The target was the protein component of ribonuclease P from an actinomycete, which helps the enzyme's RNA mature transfer RNAs. The binder was a nanobody, numbered straight along the chain shown rather than by an antibody scheme. Structures and binding effects alike were computed, the effects by scoring model-built interfaces, and nothing was measured.

Target sequence: MAGPGEGNPSRPRRKRRRLSRSGEFDKVYREGKSHASRHLVVYSFPRTGDGEEPRLGISVGRKVGGAVDRNRVKRLLREAFWATVGELPTGYDFVIVARPAAGALAAEEGERGIATALAEVLEGAGLAGGAPS

Starting design: QVQLQESGGGLVQPGGSLRLSCAASGDTSNITDMGWYRQAPGHQRELVAVKESGGSPTYTESVKGRFTISRDNARKMVYLQMNSLKPEDTAVYYCNAEQTYPRDDGEISIYYWGQGTQVTVSS

Computed backbone of the complex, before any changes:
């Protein structure tokens, strides 16, 4: 998979440019590699000036559920990510996007289900074990 | 965007106490959660405590009743009061902050770490 950020039309930012305080985060979406699974999408982007700790963004859309459901998914993803961060490449930024099915997964299987889904998507993206890709 | 600086680590005897502090600086708007993780040699990094602004704190089971997290939102500080320390609490303690922004279809949360502060509990 090469260049997932191609062709981002800068739709008119009709509202005054809503300056994202996560500008590097937008770069990960636009220019990073992505891999999708049933429950999650992972984006990754190597940073210039490596040697820094991995950085994480988590996006949970309203289709995942209500506020309580979304907070649960976010918390479980955060905890699962940091539990395995030592196995991920250094010098990368990551964005995990929860797909709607992640809400039911979190409600039904909790931490175990979310951790398994995260491991699956990271492995599918070639990021587990120092991402040789 | 957000820089975190921990302080308060050190060497202490079993049964002793330490208070960790973490100051957030830079663009500290929209910080929702602050908390502490720890990592002992040969172990994975684990959550110790997290506190939402205005929510109830969450603690890992092994520290409940001994550790207390608190925040000073005006000063962008988070604290971890650690009482009744045990050798198994020996670890590098990392401050963590979550910054959350609304988006058209939900929200995005971004996570930041400090460099860590060593806590050593030994007799």
């Amino acid at each position: 998979m090469a260049g997932p950020g191609e062709g981002n039309p800068s739709r008119p930012r009709r509202k005054r440019r809503r300056l994202s305080r996560s500008g590097e985060f937008d770069k990960v979406y636009r220019e990073g590699k992505s891999h999708a699974s049933r429950h999650l999408v992972v984006y990754s982007f190597p940073r210039t000036g490596d040697g820094e700790e991995p950085r994480l963004g988590i996006s949970v859309g309203r289709k995942v559920g209500g506020a309580v459901d979304r907070n649960r998914v976010k918390r479980l993803l955060r905890e699962a990510f940091w539990a395995t961060v030592g196995e991920l490449p250094t010098g990368y930024d990551f964005v995990i996007v929860a797909r709607p099915a992640a809400g039911a997964l979190a409600a039904e299987e909790g931490e175990r289900g979310i951790a398994t889904a995260l491991a699956e998507v990271l492995e599918g993206a070639g990021l587990a074990g120092g991402a040789p890709s | 965007q957000v820089q975190l600086q921990e302080s308060g680590g050190g060497l202490v005897q079993p049964g002793g106490s330490l208070r960790l502090s973490c100051a957030a600086s830079g663009d500290t708007s929209n910080i929702t959660d602050m908390g502490w993780y720890r990592q002992a040699p040969g172990h994975q990094r684990e959550l110790v405590a997290v506190k939402e602004s205005g929510g109830s704190p969450t603690y890992t089971e092994s520290v409940k009743g001994r550790f207390t997290i608190s925040r000073d939102n005006a000063r962008k500080m988070v604290y971890l009061q650690m009482n009744s320390l045990k050798p198994e609490d020996t670890a590098v303690y990392y401050c963590n902050a979550e910054q959350t922004y609304p988006r058209d279809d939900g929200e995005i949360s971004i996570y930041y770490w400090g460099q860590g502060t060593q806590v050593t509990v030994s007799s």

The starting design sat on a strongly basic face of the target, lined by Arg18, Arg62, Lys74, Arg75 and Arg78, with Phe25, Leu56 and Ile58 offering greasier ground. Most of the modelled contact came from the long CDR3. Its Asp104 formed a salt bridge with target Arg18, Glu98 paired with Lys74 and Arg78, and Glu107 paired with Lys74. The backbones of Asp105, Glu107, Ser109 and Tyr111 hydrogen-bonded to those of target Arg62, Val60, Ile58 and Leu56, laying the loop along a target strand. From CDR1, Asp33 formed a salt bridge with Arg78. This design was the first baseline.

## Trial 1: Y101K + S109D + Y111I

All three mutations fell in CDR3. Tyr101 had no steady contact, Ser109 hydrogen-bonded to target Lys74 as well as pairing its backbone with Ile58, and Tyr111 lay against Leu56, Ile58 and Arg78. Introduced into the baseline, the trio was predicted to produce a large loss in binding. The model gave no placement firm enough to read new contacts from. Ile111 lacked the aromatic ring that Tyr111 had set against Arg78, which may have contributed, but the three changes were not separated.

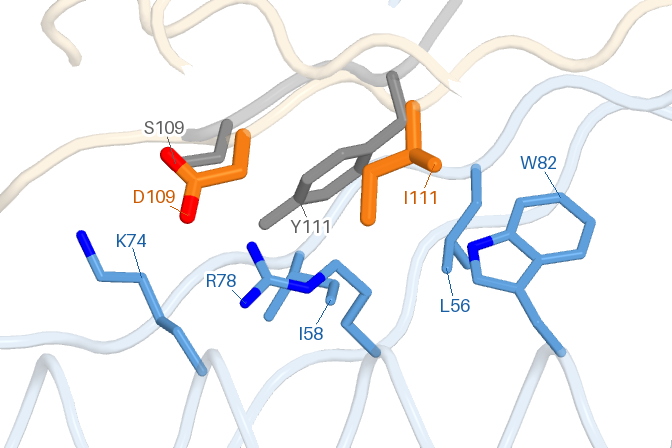
S109D and Y111I near target Leu56, Ile58, Lys74, Arg78 and Trp82, with old side chains gray, new ones orange and the target's residues blue. Here and below, any dashes link polar atoms that lie close in one sampled model; only those that persist from model to model count as bonds in the text.

## Trial 2: I110P

Ile110, near the end of CDR3, rested on target Phe25. Predicted affinity following I110P turned out about unchanged, and the baseline stayed as it was. Pro110 still met Phe25; both side chains are nonpolar, which may be why so little changed.

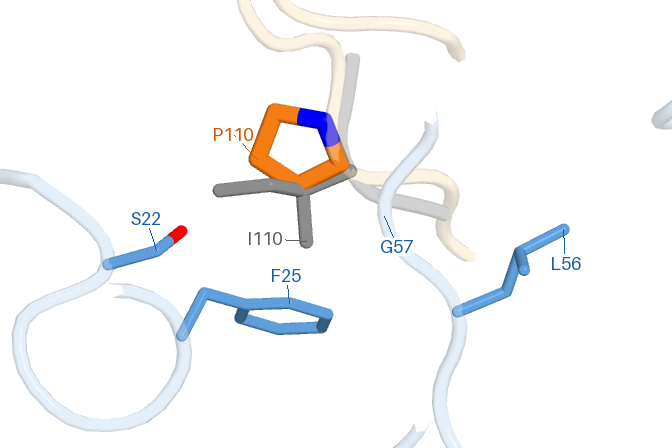
I110P beside target Ser22, Phe25, Leu56 and Gly57.

## Trial 3: T100K + D104E + D105V

Thr100 grazed target Lys74, Asp104 formed the salt bridge with Arg18, and Asp105 paired its backbone with that of Arg62. With these mutations introduced, the predicted verdict for binding was severe impairment. No reliable placement emerged, so the fate of the contacts was unknown. Lys100 would have put a positive charge near Lys74, one possible cost among three untested separately.

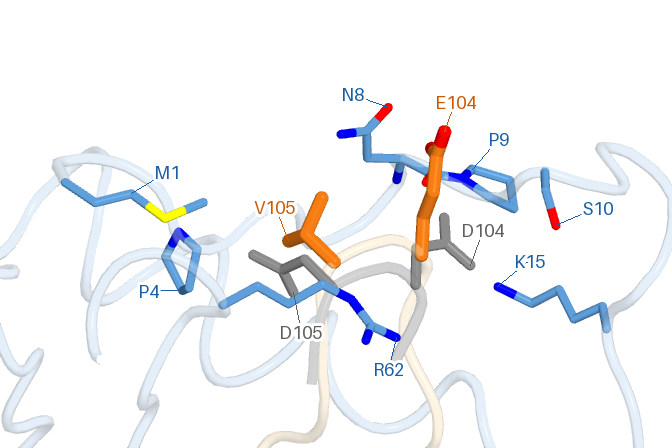
D104E and D105V, with target Met1, Pro4, Asn8, Pro9, Ser10, Lys15 and Arg62 drawn.

## Trial 4: D27T + R103N + S109R

Asp27 in CDR1 had no steady contact. Arg103 in CDR3 lightly touched target Asp26, Tyr29 and Arg62, while Ser109 had its backbone pairing with Ile58 and its hydrogen bond to Lys74. The predicted verdict on the combination was greatly reduced binding. Again the model settled on no dependable interface. Arg109 may have been repelled by Lys74, though the other two mutations could equally have mattered.

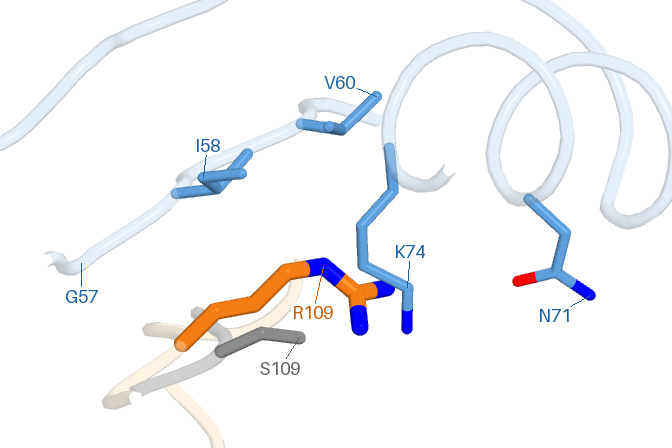
S109R, laid onto the earlier design's pose, near target Gly57, Ile58, Val60, Asn71 and Lys74.

## Trial 5: E107Q

Glu107 in CDR3 contributed both a backbone hydrogen bond with target Val60 and a salt bridge with Lys74. The E107Q variant was predicted to show weaker binding than the baseline. Gln107 kept only light touches on Ile58, Ser59, Val60, Asn71 and Lys74. Glutamine is close to glutamate in size but uncharged, so the lost salt bridge was the likeliest reason.

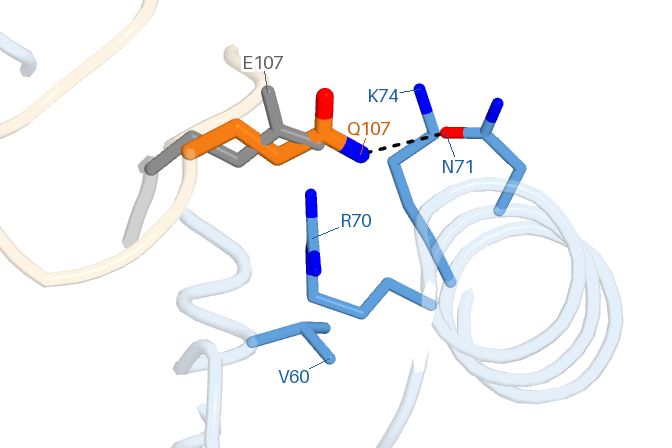
E107Q near target Val60, Arg70, Asn71 and Lys74.

## Trial 6: D104G + G106H + E107R

These CDR3 mutations replaced Asp104, with its salt bridge to target Arg18; Gly106, which brushed Val60, Gly61 and Arg62; and Glu107, with its backbone bond to Val60 and salt bridge to Lys74. For this variant, binding was expected to be stronger than the baseline's, and all three mutations were carried forward. Gly104 touched nothing steadily, but His106 hydrogen-bonded to Ser59 and to the backbone of Gly61 and lay against Val60 and Gly61. Arg107 kept the backbone bond. The new contacts of His106 may have repaid the two lost salt bridges, though no variant isolated it.

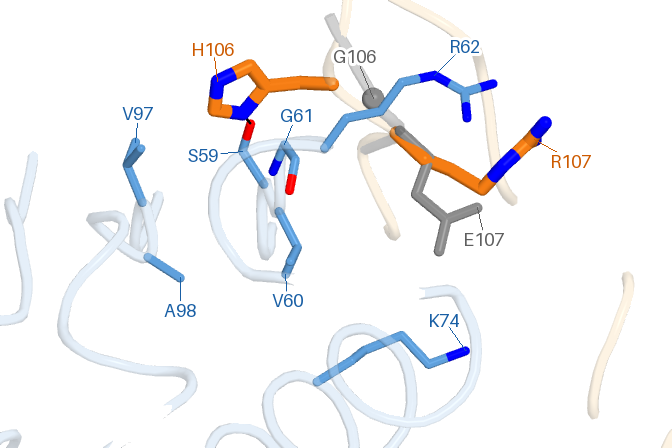
G106H and E107R near target Ser59, Val60, Gly61, Arg62, Lys74, Val97 and Ala98.

## Trial 7: S109N

In the new baseline, Ser109 kept its backbone bond with target Ile58 but no longer bonded to Lys74. Introduced there, S109N was predicted to produce a large loss in binding. Asn109 retained the backbone pairing, added a side-chain hydrogen bond to the backbone of Ile58 and rested on Lys74, while binder Tyr37 lost a hydrogen bond to Arg78. On contacts alone the size of the drop went unexplained.

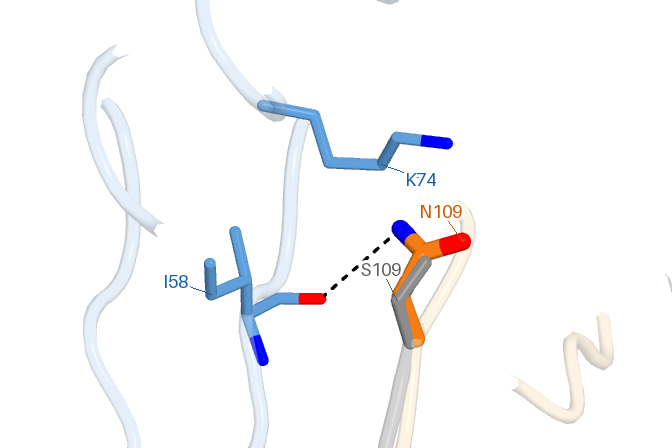
S109N near target Ile58 and Lys74.

## Trial 8: I31L + Y101W + Y111F

Ile31 in CDR1 had no steady contact, Tyr101 rested on target Ser22, and Tyr111 lay against Leu56, Ile58 and Arg78 with a backbone bond to Leu56. Predicted affinity following the three mutations turned out about unchanged, so none was kept. Trp101 reached Arg21 as well as Ser22, and Phe111 held the same three side-chain contacts but lost the backbone bond. All the swaps kept the general character of the side chain, aliphatic or aromatic, which may explain the small effect.

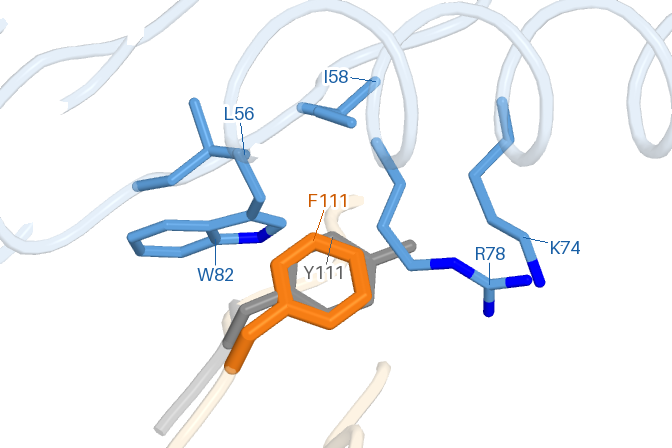
Y111F near target Leu56, Ile58, Lys74, Arg78 and Trp82.

## Trial 9: I110S

Ile110 still sat on target Phe25. With I110S introduced, the predicted verdict for binding was improvement, and Ser110 joined the baseline. It kept touching Phe25. Elsewhere, Asp33 gained a salt bridge with Lys74, Leu47 met Glu79 and Glu52 hydrogen-bonded to Asn71, while Tyr37 lost its bond to Arg78 and Tyr111 its backbone bond to Leu56. The small polar side chain evidently sufficed at Phe25, and the gains elsewhere may have outweighed the losses.

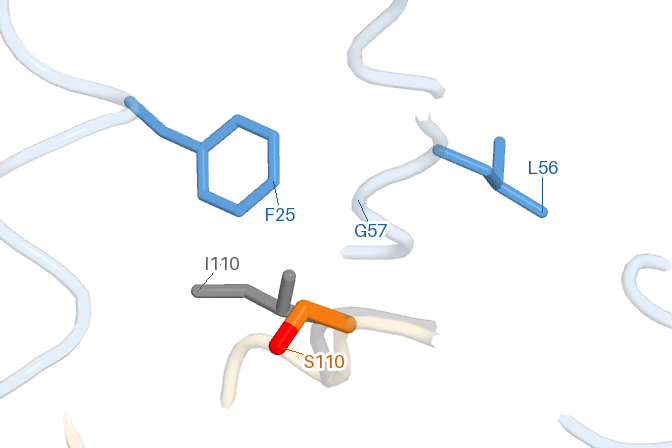
I110S near target Phe25, Leu56 and Gly57.

## Trial 10: E52Y + G54D + R107E

Glu52 in CDR2 hydrogen-bonded to target Asn71 and formed a salt bridge with Arg75. Gly54, also in CDR2, had no steady contact, and Arg107 had its backbone bond to Val60. The predicted verdict on the combination was improved binding, and all three mutations were carried forward, returning position 107 to glutamate. Tyr52 now lay against Arg75, Asp54 touched nothing steadily, and Glu107 kept the backbone bond without regaining its salt bridge to Lys74. An aromatic ring can rest well on arginine, so Tyr52 may have helped, but the contributions were not separated.

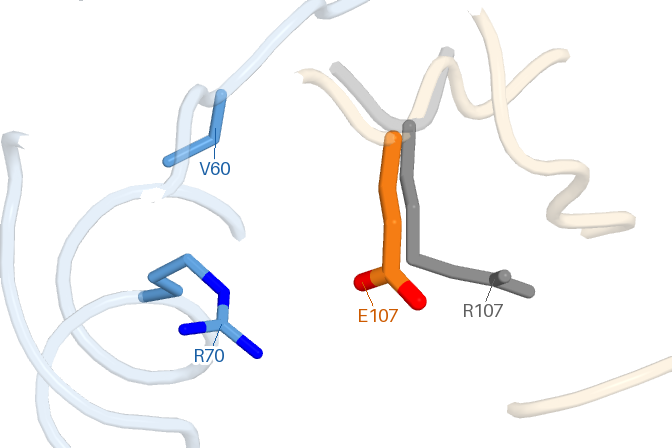
R107E near target Val60 and Arg70.

## Trial 11: E107N

Glu107 now met the target only through its backbone bond with Val60. The E107N variant was predicted to show binding about on par with the baseline, which stayed in place. Asn107 made the same backbone bond, and Asp33 regained a salt bridge with Lys74. With no salt bridge left at 107 to lose, removing the charge plausibly cost little, unlike in E107Q.

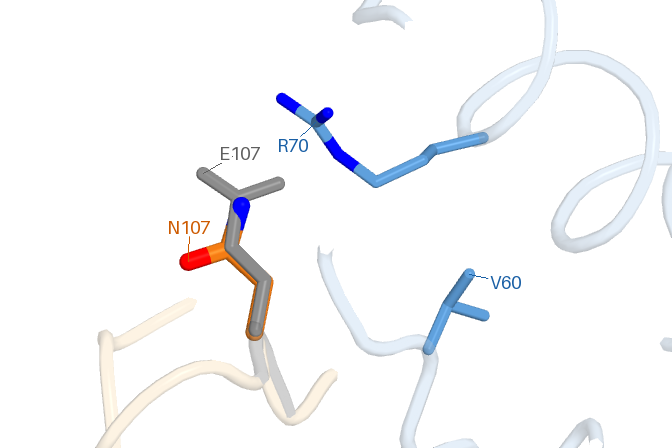
E107N near target Val60 and Arg70.

## Trial 12: Y52S + S109G + Y111E

Tyr52 lay on target Arg75, Ser109 paired its backbone with Ile58, and Tyr111 covered Leu56, Ile58 and Arg78. For this variant, binding was expected to be far weaker than the baseline's. The whole pose shifted: Ser52 hydrogen-bonded to Arg70, the backbone of Gly109 to Tyr29 and Ser59, and Glu111 formed a salt bridge with Arg78. Asp33 lost its contact with Arg78, Tyr37 its hydrogen bond to Glu79, and Arg45 its salt bridge with Glu53. A charged Glu111 would suit Arg78 but not greasy Leu56 and Ile58, one possible factor among three mutations.

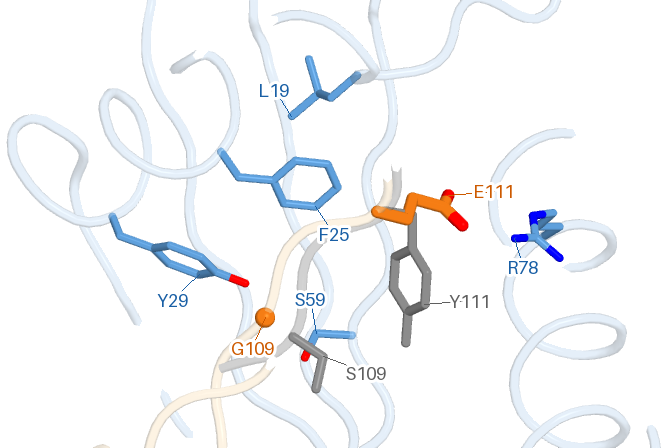
Y111E and S109G, the old binder laid onto the new pose, near target Leu19, Phe25, Tyr29, Ser59 and Arg78.

## Trial 13: P102I + R103E + S110L

In CDR3, Pro102 grazed target Arg18, Arg103 lay on Tyr29, and Ser110 touched Phe25. Introduced into the baseline, the trio was predicted to produce a loss in binding. Ile102 had no steady contact, Leu110 still met Phe25, and Tyr111 regained its backbone bond with Leu56. Glu103 came close to Asp26, and repulsion between these like charges was a likely contributor.

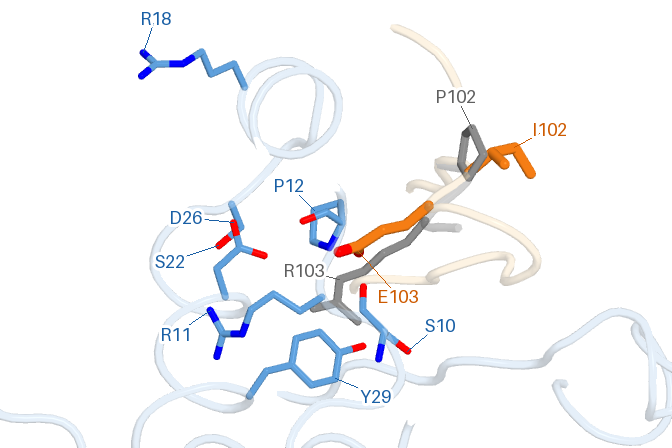
R103E and P102I near target Ser10, Arg11, Pro12, Arg18, Ser22, Asp26 and Tyr29.

## Trial 14: D33N

Asp33 in CDR1 formed salt bridges with target Arg75 and Arg78. Predicted affinity following D33N turned out much lower. Asn33 had no steady contact. New hydrogen bonds from Tyr37 to Arg78 and from Ser109 to Lys74, and a contact between Gln44 and Ala83, did not make up for it, while Tyr37 let go of Glu79 and Glu98 no longer lay on Lys74. Asparagine is nearly the size of aspartate but uncharged, so the lost pairing with two arginines was the probable reason.

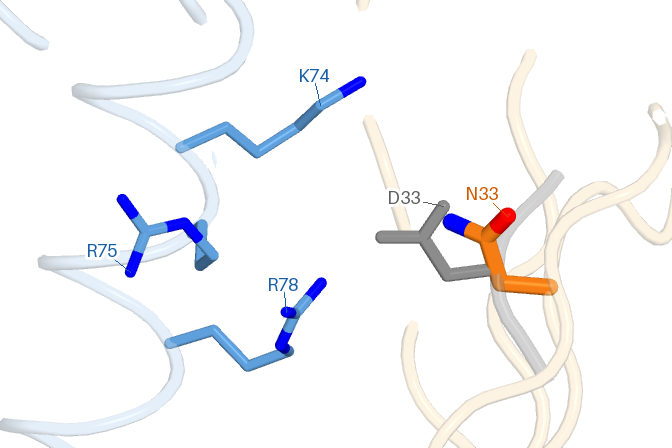
D33N near target Lys74, Arg75 and Arg78.

## Trial 15: Y101L + P102I + S110P

Tyr101 lay on target Arg21, Pro102 grazed Arg18, and Ser110 touched Phe25. With these mutations introduced, the predicted verdict for binding was severe impairment. Leu101 only skimmed Ser22, Ile102 held nothing steadily, and Pro110 still met Phe25. Ser109 gained a hydrogen bond to Lys74 and Tyr111 a backbone bond to Leu56. Losing the aromatic ring over Arg21 may have hurt, though the trio was not taken apart.

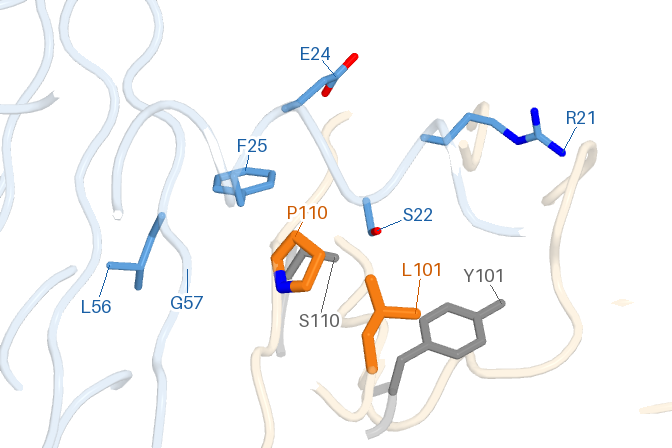
S110P and Y101L near target Arg21, Ser22, Glu24, Phe25, Leu56 and Gly57.

## Trial 16: Y111T

Tyr111 lay across target Leu56, Ile58 and Arg78. The predicted verdict on Y111T, tested alone, was greatly reduced binding. The model found no trustworthy placement, so no new contacts could be read. Threonine is much smaller and has no ring, and probably could not cover the same patch.

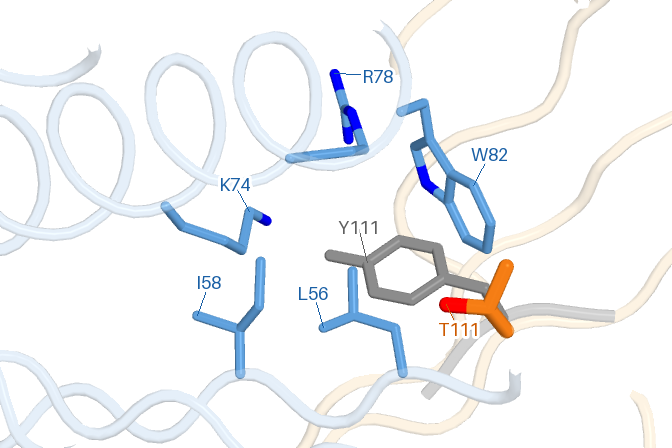
Y111T, laid onto the earlier design's pose, near target Leu56, Ile58, Lys74, Arg78 and Trp82.

## Trial 17: Y52Q + P102F + Y111F

Tyr52 lay on target Arg75, Pro102 grazed Arg18, and Tyr111 covered Leu56, Ile58 and Arg78. This variant was predicted to show far weaker binding than the baseline. Phe111 kept all three contacts, Phe102 lightly touched Leu19, Ser20 and Arg62, and Gln52 held nothing steadily. Asp33 lost its salt bridge with Arg75 and its contact with Arg78. Losing the ring at 52 was a plausible cause, but P102F was not ruled out.

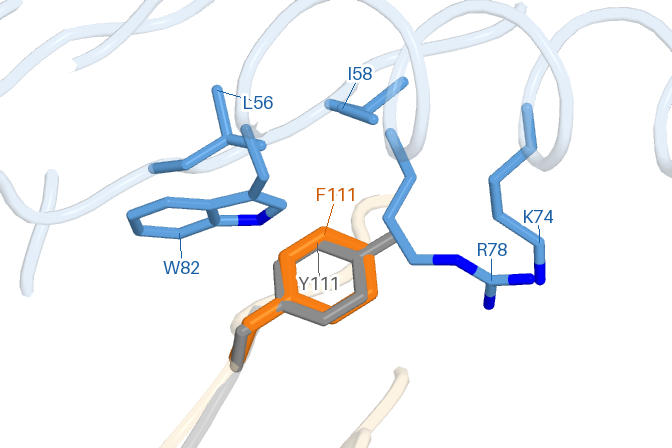
Y111F near target Leu56, Ile58, Lys74, Arg78 and Trp82.

## The best design

The best design was the trial 10 baseline, predicted to bind far better than the start. It carried E52Y, G54D, D104G, G106H and I110S, with Glu107 as at the outset.

Final design: QVQLQESGGGLVQPGGSLRLSCAASGDTSNITDMGWYRQAPGHQRELVAVKYSDGSPTYTESVKGRFTISRDNARKMVYLQMNSLKPEDTAVYYCNAEQTYPRGDHEISSYYWGQGTQVTVSS

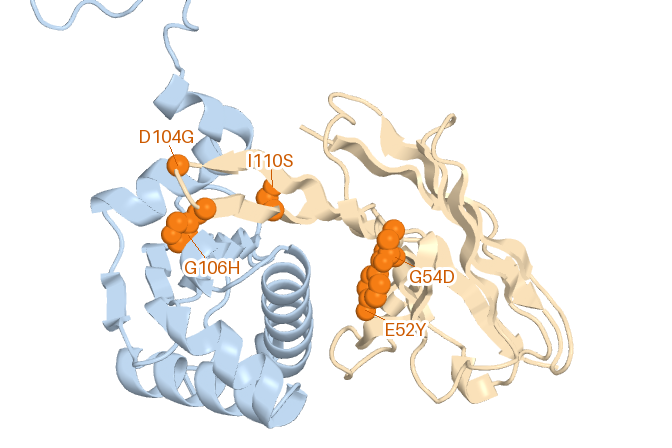
The whole final complex, target pale blue and binder pale orange, with the side chains that differ from the start as orange spheres.

## What this target wants from a binder

The predictions favored acids aimed at the basic helix. Asp33 was the clearest case, since removing only its charge was costly; Glu98, never varied, also paired with Lys74 and Arg78. An acid at 107 seemed to matter only while it reached Lys74.

Position 111 called for an aromatic side chain over Leu56, Ile58 and Arg78. Phenylalanine was tolerated in one combination, threonine alone failed badly, and isoleucine and glutamate appeared only in failing combinations. Tyrosine at 52, over Arg75, and an aromatic at 101, near Arg21 and Ser22, looked useful, with less certainty because their replacements were never tested alone.

Ser109 was best left alone: asparagine alone was costly, and aspartate, arginine and glycine all sat in failing combinations. Serine was favored at 110, and histidine at 106 came with a gain that was never isolated. The predictions advised against an acid at 103, near Asp26, and against giving up charge at 33 or the ring at 111.